# Side-chain swaps in a minibinder against a bacterial nuclear transport factor 2 family protein

Target: MKTLEDRLRVLEDLEEIRKLKARYAAACDNNYDADAIAALFTDDAVWDGGTLGIAEGRAAIRKFFARASEFFPFAMHNVMNPIIEIDGDQATAVWNLLQPATMAKGNQAVWLAATYHDEYARTGDGWRFVRLIVRTHFLTPYDEGWARQPFV

Starting binder: MLSIEERFVESAKRLGIDPDIARAEFEKLRKEFDYEDDDFEQIIRNQKNGRLFGAFAYLLLFYN

A model of the two together, with the target as the first chain:
Amino acid sequence: MKTLEDRLRVLEDLEEIRKLKARYAAACDNNYDADAIAALFTDDAVWDGGTLGIAEGRAAIRKFFARASEFFPFAMHNVMNPIIEIDGDQATAVWNLLQPATMAKGNQAVWLAATYHDEYARTGDGWRFVRLIVRTHFLTPYDEGWARQPFV
Amino acid sequence: MLSIEERFVESAKRLGIDPDIARAEFEKLRKEFDYEDDDFEQIIRNQKNGRLFGAFAYLLLFYN
């Protein structure tokens, strides 16, 4: 039987996880602030972007994102529609992503659409990413569209 | 016995990346981004296992 305190804790955890994801998006949109991004992950966490790249461990995540603004000088991470499941000190979530961005190559405007598959853990300093998987649906030139050219 | 730089370049070549671009990237990462031999080793090892680690992903998107 869940107490009122237990029910409140779940709601607080949901809000903290939403804030964590929003901070990730904001740090990415702040020229991929590598230190801010890395701080949101546990020491042994994994960032797995598939064809966008993989980084294992907080130090590797920081180094990966330290280069990101050279390749993507503009990005706006519109993260939305979360389905969050909490199990004690662990949680998972699925999010949608729709991201206008600029690729430095050719100063090319693109749309990126993806689904996030996230794993989180409650630490002594709050909730952190343990694993963040980006499943990209398309990365299309702005004026081509995903039906004709799903990838650049 | 190949140096870490030579191994990085050979690994990039297997992905179709121009070896001159790969060498320039190695030098930039080492000098400007504090990459150490262990960082490059992680990239090389994971590419051998079919997992595309960070630096190579950027090069493929932008130079291939």

None of these binders was made or tested; all structures and binding effects are predictions.

## D39Q

At first pass, D39Q seemed to hurt predicted binding severely compared with the baseline, the best design so far and here the starting binder. D39, in the binder's third helix, had lain against target K63 and formed a salt bridge with it. Glutamine is polar but uncharged, and the mutant could not be placed reliably on the target, suggesting that the charge pair mattered. The swap was dropped.

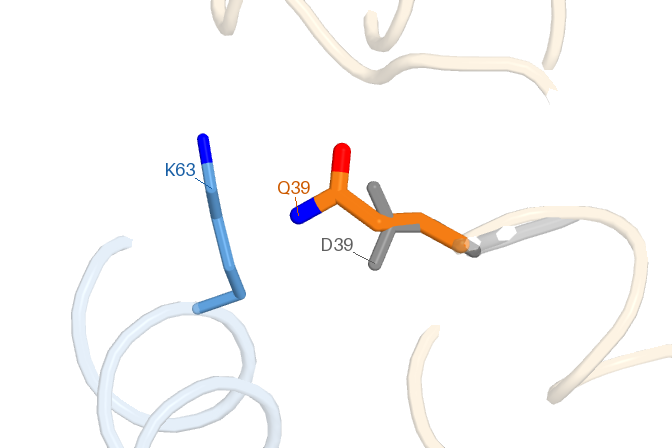
D39Q beside target K63, with the old side chain gray, the new one orange and target residues blue. Only one of the repeated predictions is pictured each time, with dashes for its possible hydrogen bonds; the discussion ignores those that don't recur across predictions.

## L52M+L61Q+F62E

Calculations indicated that L52M+L61Q+F62E strongly disfavored complex formation. Binder L52, in a loop, had touched target T51. In the fourth helix, L61 had met target F72, while F62 covered target F71, F72, M103, A104 and K105. No dependable binding mode remained. Polar replacements probably suited this largely hydrophobic patch poorly, although no single swap could be blamed. The baseline stood.

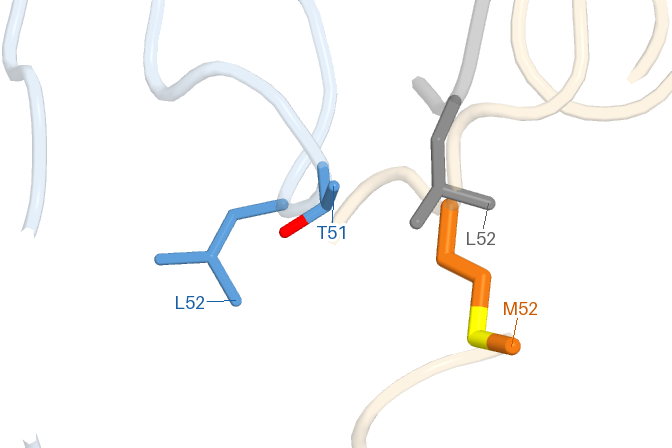
L52M with target T51 and L52.

## L29I+Y35P+Y58F

Predicted binding after L29I+Y35P+Y58F deteriorated sharply. Binder L29, in the second helix, had rested on target R67, and the loop residue Y35 on target K63. Binder Y58, in the fourth helix, had nestled among target F64, R67, A68 and F71, hydrogen-bonding to the F64 backbone. The mutant's position became uncertain, perhaps because phenylalanine lacks a hydroxyl or because proline constrained the loop. All three swaps were discarded.

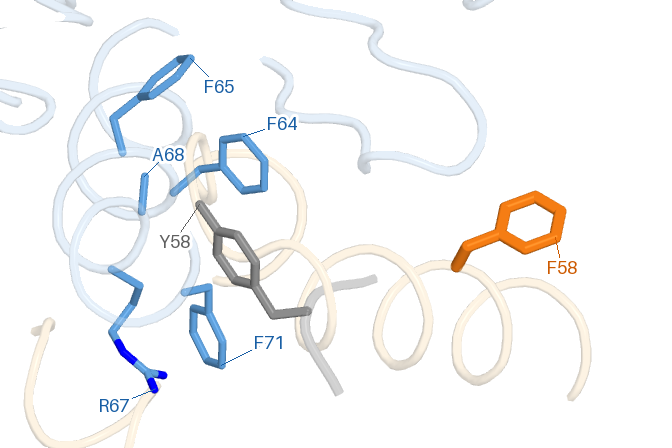
Y58F, overlaid on the earlier design's pose, with target F64, R67, A68 and F71.

## F33Q+F53I+A57Y

In modelled binding, the F33Q+F53I+A57Y mutant was badly impaired. Binder F33 had leaned on target A66 and R67, and binder F53 on target I54 and E56. Binder A57 had only grazed target T51, L52 and G53. Losing aromatic surface or crowding position 57 could each have contributed, but the model gave no trustworthy complex to inspect. The baseline was retained.

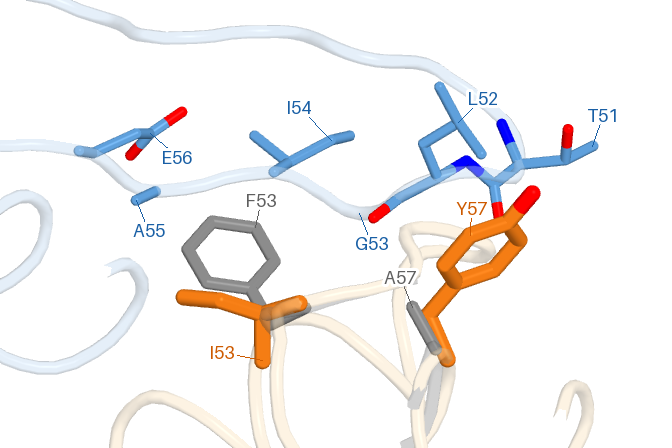
F53I and A57Y, overlaid on the earlier design's pose, with target residues T51 through E56.

## Q42N+L61M+F62Y

On a first look, Q42N+L61M+F62Y seemed to help predicted binding. Binder Q42, in the third helix, had only brushed target E56 and A60, and N42 made no lasting contact. M61 kept the contact with target F72 and also reached target L52. Y62 stayed against target F71, A104 and K105 but gave up F72 and M103.

Flexible methionine may have fitted the hydrophobic surface better, while tyrosine preserved an aromatic ring next door. The gain could only be assigned to the three swaps together, and this mutant became the baseline.

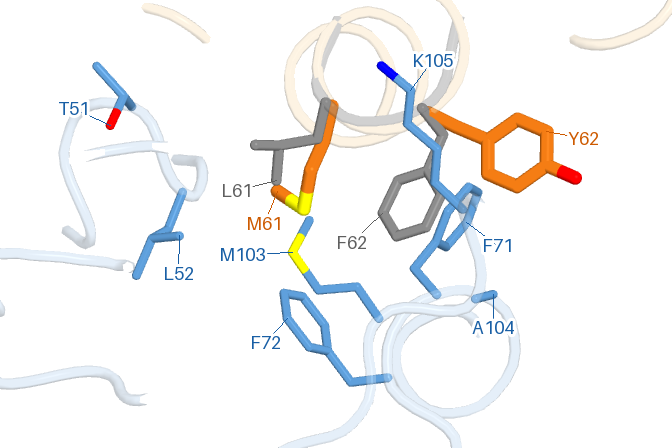
F62Y and L61M with target L52, F71, F72, M103, A104 and K105.

## R51N+Y58E+N64L

According to the calculations, R51N+Y58E+N64L heavily disfavored the complex. Binder R51, in a loop, had formed a salt bridge with target E56, whereas the terminal N64 had scarcely met target K105. The swaps removed that charge pair and replaced the Y58 ring with a carboxylate, plausibly a poor partner for target F64 and F71. No convincing arrangement emerged, and the set was rejected.

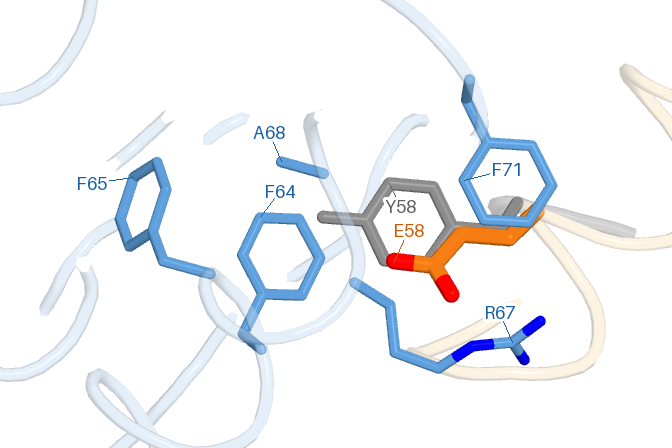
Y58E with target F64, R67, A68 and F71.

## L52Y

Modelled binding after L52Y fell steeply. Binder residue 52 kept its backbone hydrogen bond to target I54 but no longer packed against target T51. Nearby, binder G54 lost its own backbone bond to target I54, and binder F53 shifted from target E56 toward A55. New contacts, from binder Y35 to the target K63 backbone and binder R51 to target I54, did not compensate. The ring apparently disturbed the loop's fit along the target strand, so leucine stayed.

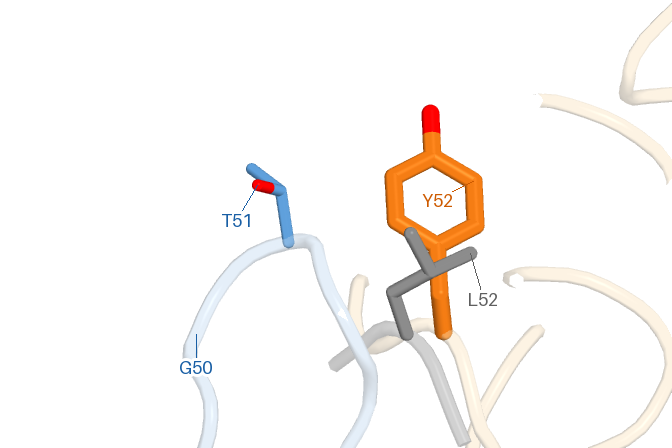
L52Y beside target G50 and T51.

## Y35R+D39N+L52M

As for predicted binding, the Y35R+D39N+L52M mutant was greatly impaired and had no well-defined placement. Binder Y35 and D39 had both contacted target K63. The swaps brought a positive charge toward that lysine and removed its negative partner, a likely penalty consistent with D39Q. Any effect of methionine near target T51 could not be separated out. The baseline held.

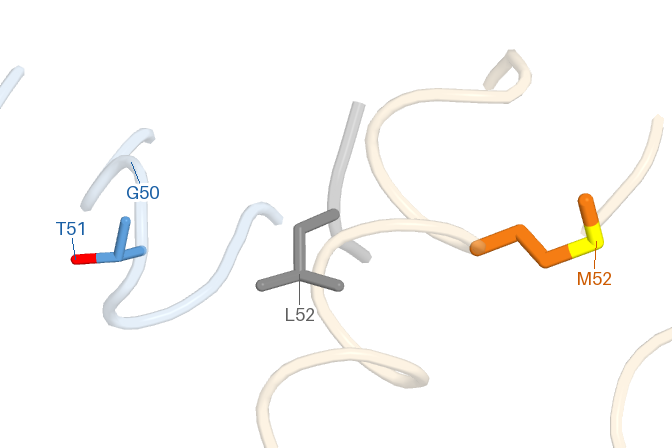
L52M, overlaid on the earlier design's pose, with target G50 and T51.

## F53Y

A first assessment suggested that F53Y helped predicted binding. Binder F53 had lain over target I54 and E56. Tyrosine preserved those contacts, extended to target A55 and hydrogen-bonded to the target E56 backbone, while binder R51 settled against target I54. A polar group may have suited this strand better than a purely hydrophobic ring. The swap joined the baseline.

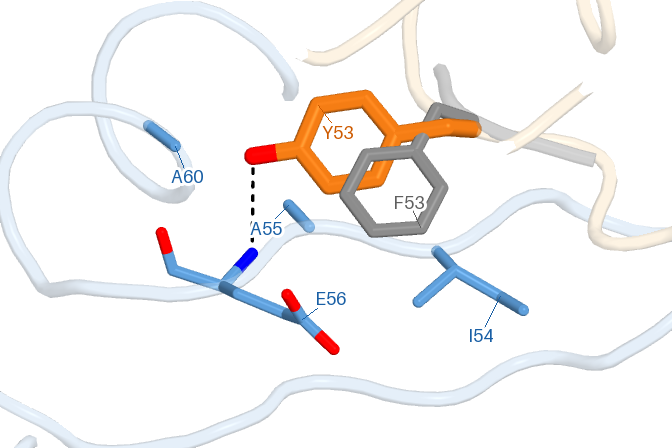
F53Y with target I54, A55, E56 and A60.

## E25Q

The calculations showed E25Q strongly disfavoring association with the target. Binder E25, in the second helix, had formed a salt bridge with target R67. Glutamine has nearly the same shape but no charge, and with it the binder found no reliable position. This pointed to a need for negative charge here, and glutamate was kept.

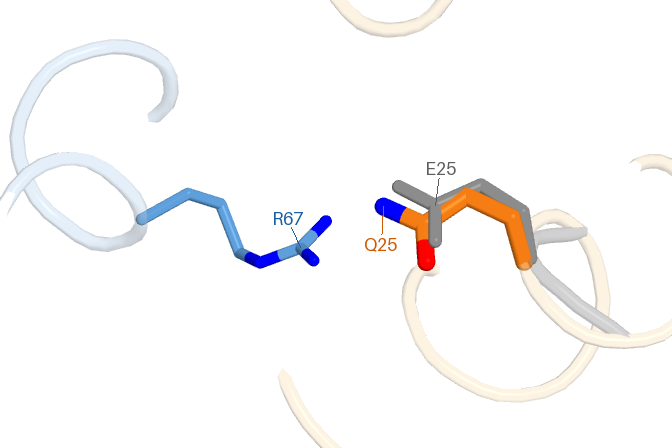
E25Q, overlaid on the earlier design's pose, beside target R67.

## L52W

Predicted binding after L52W deteriorated. Like leucine, tryptophan touched target T51 and kept the backbone hydrogen bond to target I54. Binder Y35 even gained a hydrogen bond to the target K63 backbone, and binder R51 a salt bridge with target D48. The contacts therefore did not explain the decline, although neither aromatic tried here had matched leucine. The swap was set aside.

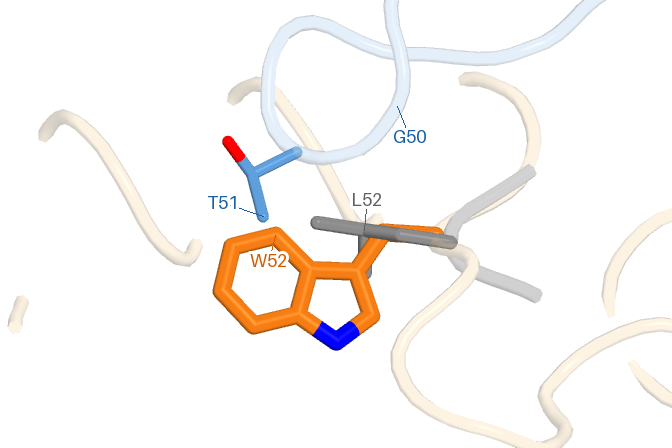
L52W beside target G50 and T51.

## K28S+L52Y+Y58V

In computed binding, the K28S+L52Y+Y58V mutant was severely impaired, with no credible bound structure. Binder K28, in the second helix, had paired with target E70 while sitting near the like-charged target R67, so serine removed both an attraction and a possible repulsion. Valine lacked the reach and hydroxyl of Y58, and L52Y had already been unfavorable alone. None was adopted.

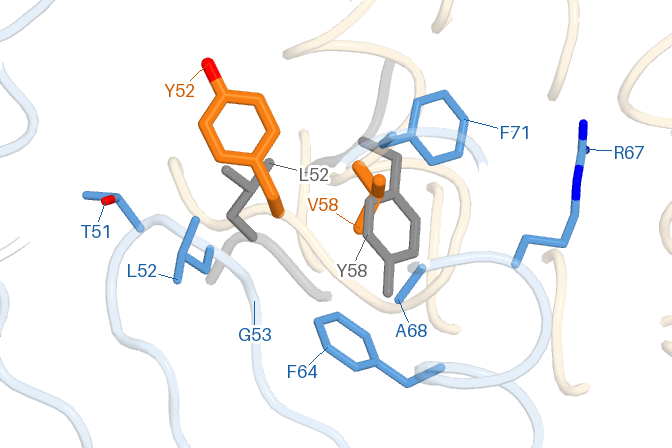
Y58V and L52Y with target T51, L52, F64, R67, A68 and F71.

## K28S+Y58I+M61F

On initial evaluation, K28S+Y58I+M61F seemed to hurt predicted binding greatly. The salt bridge to target E70 was again removed, isoleucine could not supply the side-chain hydrogen bond of Y58, and a rigid ring replaced the methionine that had touched target L52 and F72. The complex was too uncertain to show which mattered most. The baseline was unchanged.

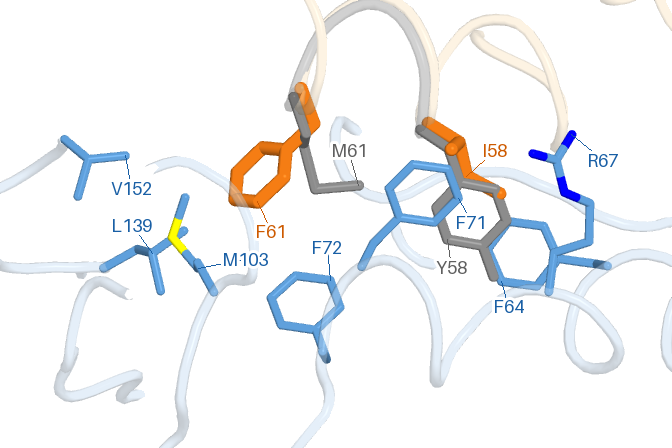
Y58I and M61F with target F64, R67, F71, F72 and M103.

## Y53D

Calculations indicated that Y53D favored complex formation. Aspartate surrendered the tyrosine's packing on target I54, A55 and E56, along with its hydrogen bond, and only skimmed target G53 and I54. Elsewhere, binder A57 now packed against target L52, and binder Y58 added a hydrogen bond to the target A68 backbone.

The smaller residue may have let the fourth helix seat more closely. Since tyrosine had improved on phenylalanine and aspartate on tyrosine, polarity appeared more useful here than a ring. This mutant became the baseline.

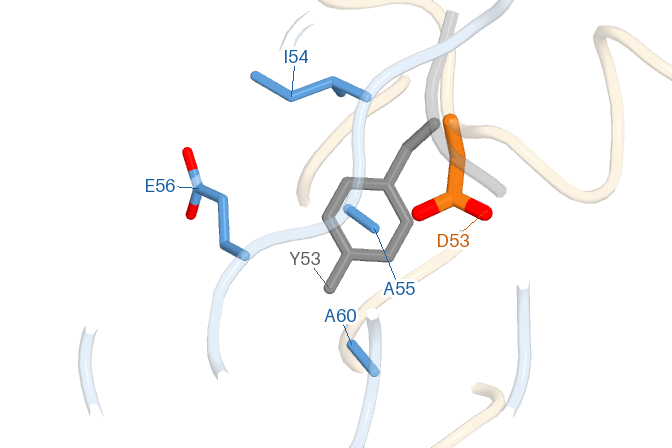
Y53D with target I54, A55, E56 and A60.

## A57K

Computed binding after A57K worsened dramatically. Binder A57, in the fourth helix, had fitted against target L52. A long, charged lysine probably could not be accommodated against that hydrophobic residue, and the model no longer settled on a bound position. Alanine was retained.

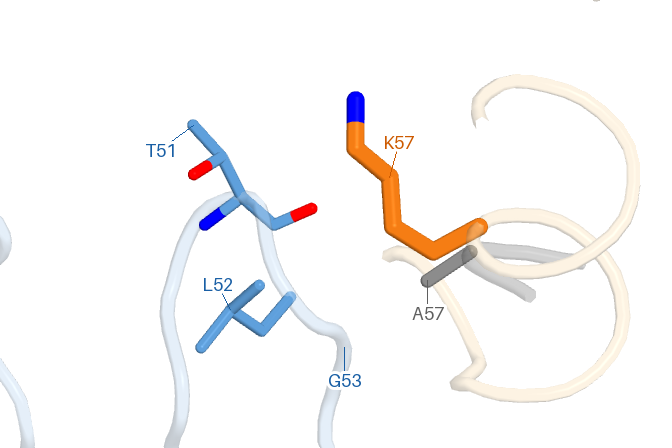
A57K with target T51, L52 and G53.

## Y35V

With respect to predicted binding, the Y35V mutant was impaired. The tyrosine in this binder loop had lain along target K63, which the shorter valine hardly reached. An aromatic face can cover a lysine's hydrocarbon stem, and losing that cover was the likely cost. Tyrosine stayed.

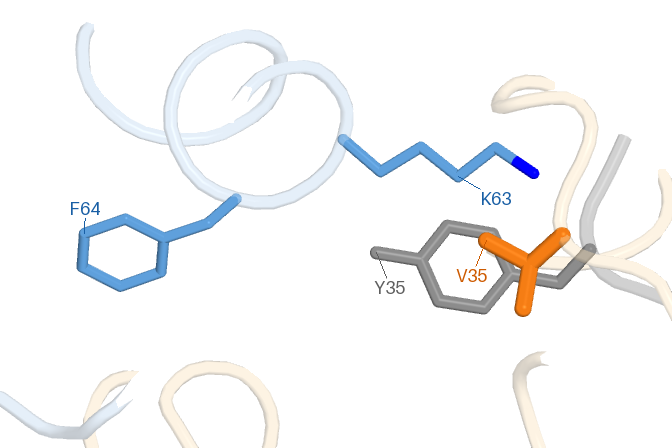
Y35V with target K63 and F64.

## G54A+Y58F+Y62A

At first pass, G54A+Y58F+Y62A seemed very harmful to predicted binding. Binder A54 kept the backbone bond to target I54 and added contacts with target G53 and F64. Binder F58 preserved the ring's packing but lost the hydrogen bonds to the target F64 and A68 backbones. Binder A62 still touched target F71 but no longer A104 or K105, and binder L52 slipped off target T51. The missing hydroxyl, the lost ring and crowding by the new methyl group were all plausible causes. The set was rejected.

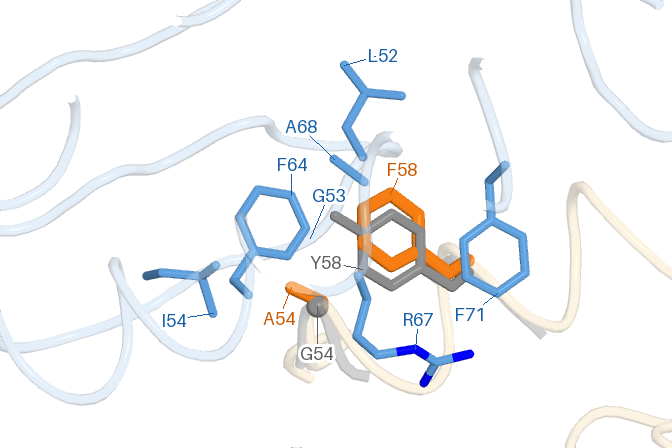
Y58F and G54A with target G53, I54, F64, R67, A68 and F71.

## The resulting design

The best design carried Q42N+F53D+L61M+F62Y. It was predicted to bind far better than the starting binder, with a confidently modelled interface.

Final binder: MLSIEERFVESAKRLGIDPDIARAEFEKLRKEFDYEDDDFENIIRNQKNGRLDGAFAYLLMYYN

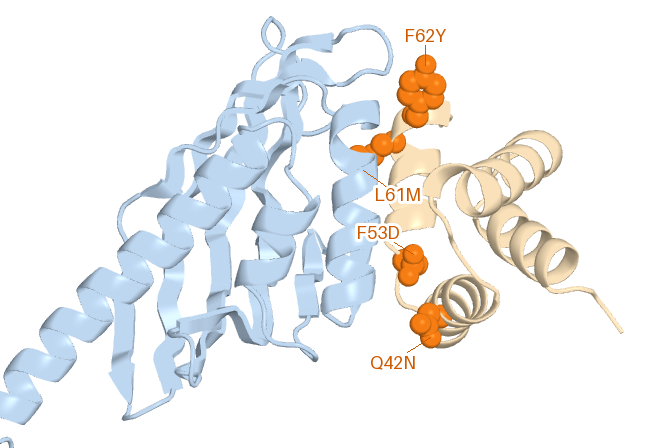
The final complex, with the target pale blue, the binder pale orange and the side chains that differ from the start as orange spheres.

## What the predictions favored

Along the target's helix, the predictions favored acidic binder residues facing the positive charges: E25 opposite target R67 and D39 opposite target K63. Neutralizing either alone was very costly, and Y35 served better than valine against K63. Binder L29 and F33 also packed on target R67, while K28 paired with target E70, though these were never varied alone.

Along the target's strand, the favored binder had L52 and G54 making backbone hydrogen bonds to target I54, with R51 paired to target E56. Position 52 preferred leucine to tyrosine or tryptophan. Position 53 did best with small, polar aspartate, despite its sparse contacts, and position 57 preferred alanine to lysine against target L52.

The binder's fourth helix covered the target's aromatic patch. Y58 combined packing on target F64 and F71 with hydrogen bonds to the target backbone, and every mutant replacing it fared far worse, always alongside other swaps. M61 against target F72 and Y62 against target F71, A104 and K105 were favored as part of a group with N42.

The predictions thus argued against neutralizing the acidic anchors, putting aromatics at 52 or lysine at 57, and shrinking Y35. More tentatively, they argued against removing the rings at 58 and 62.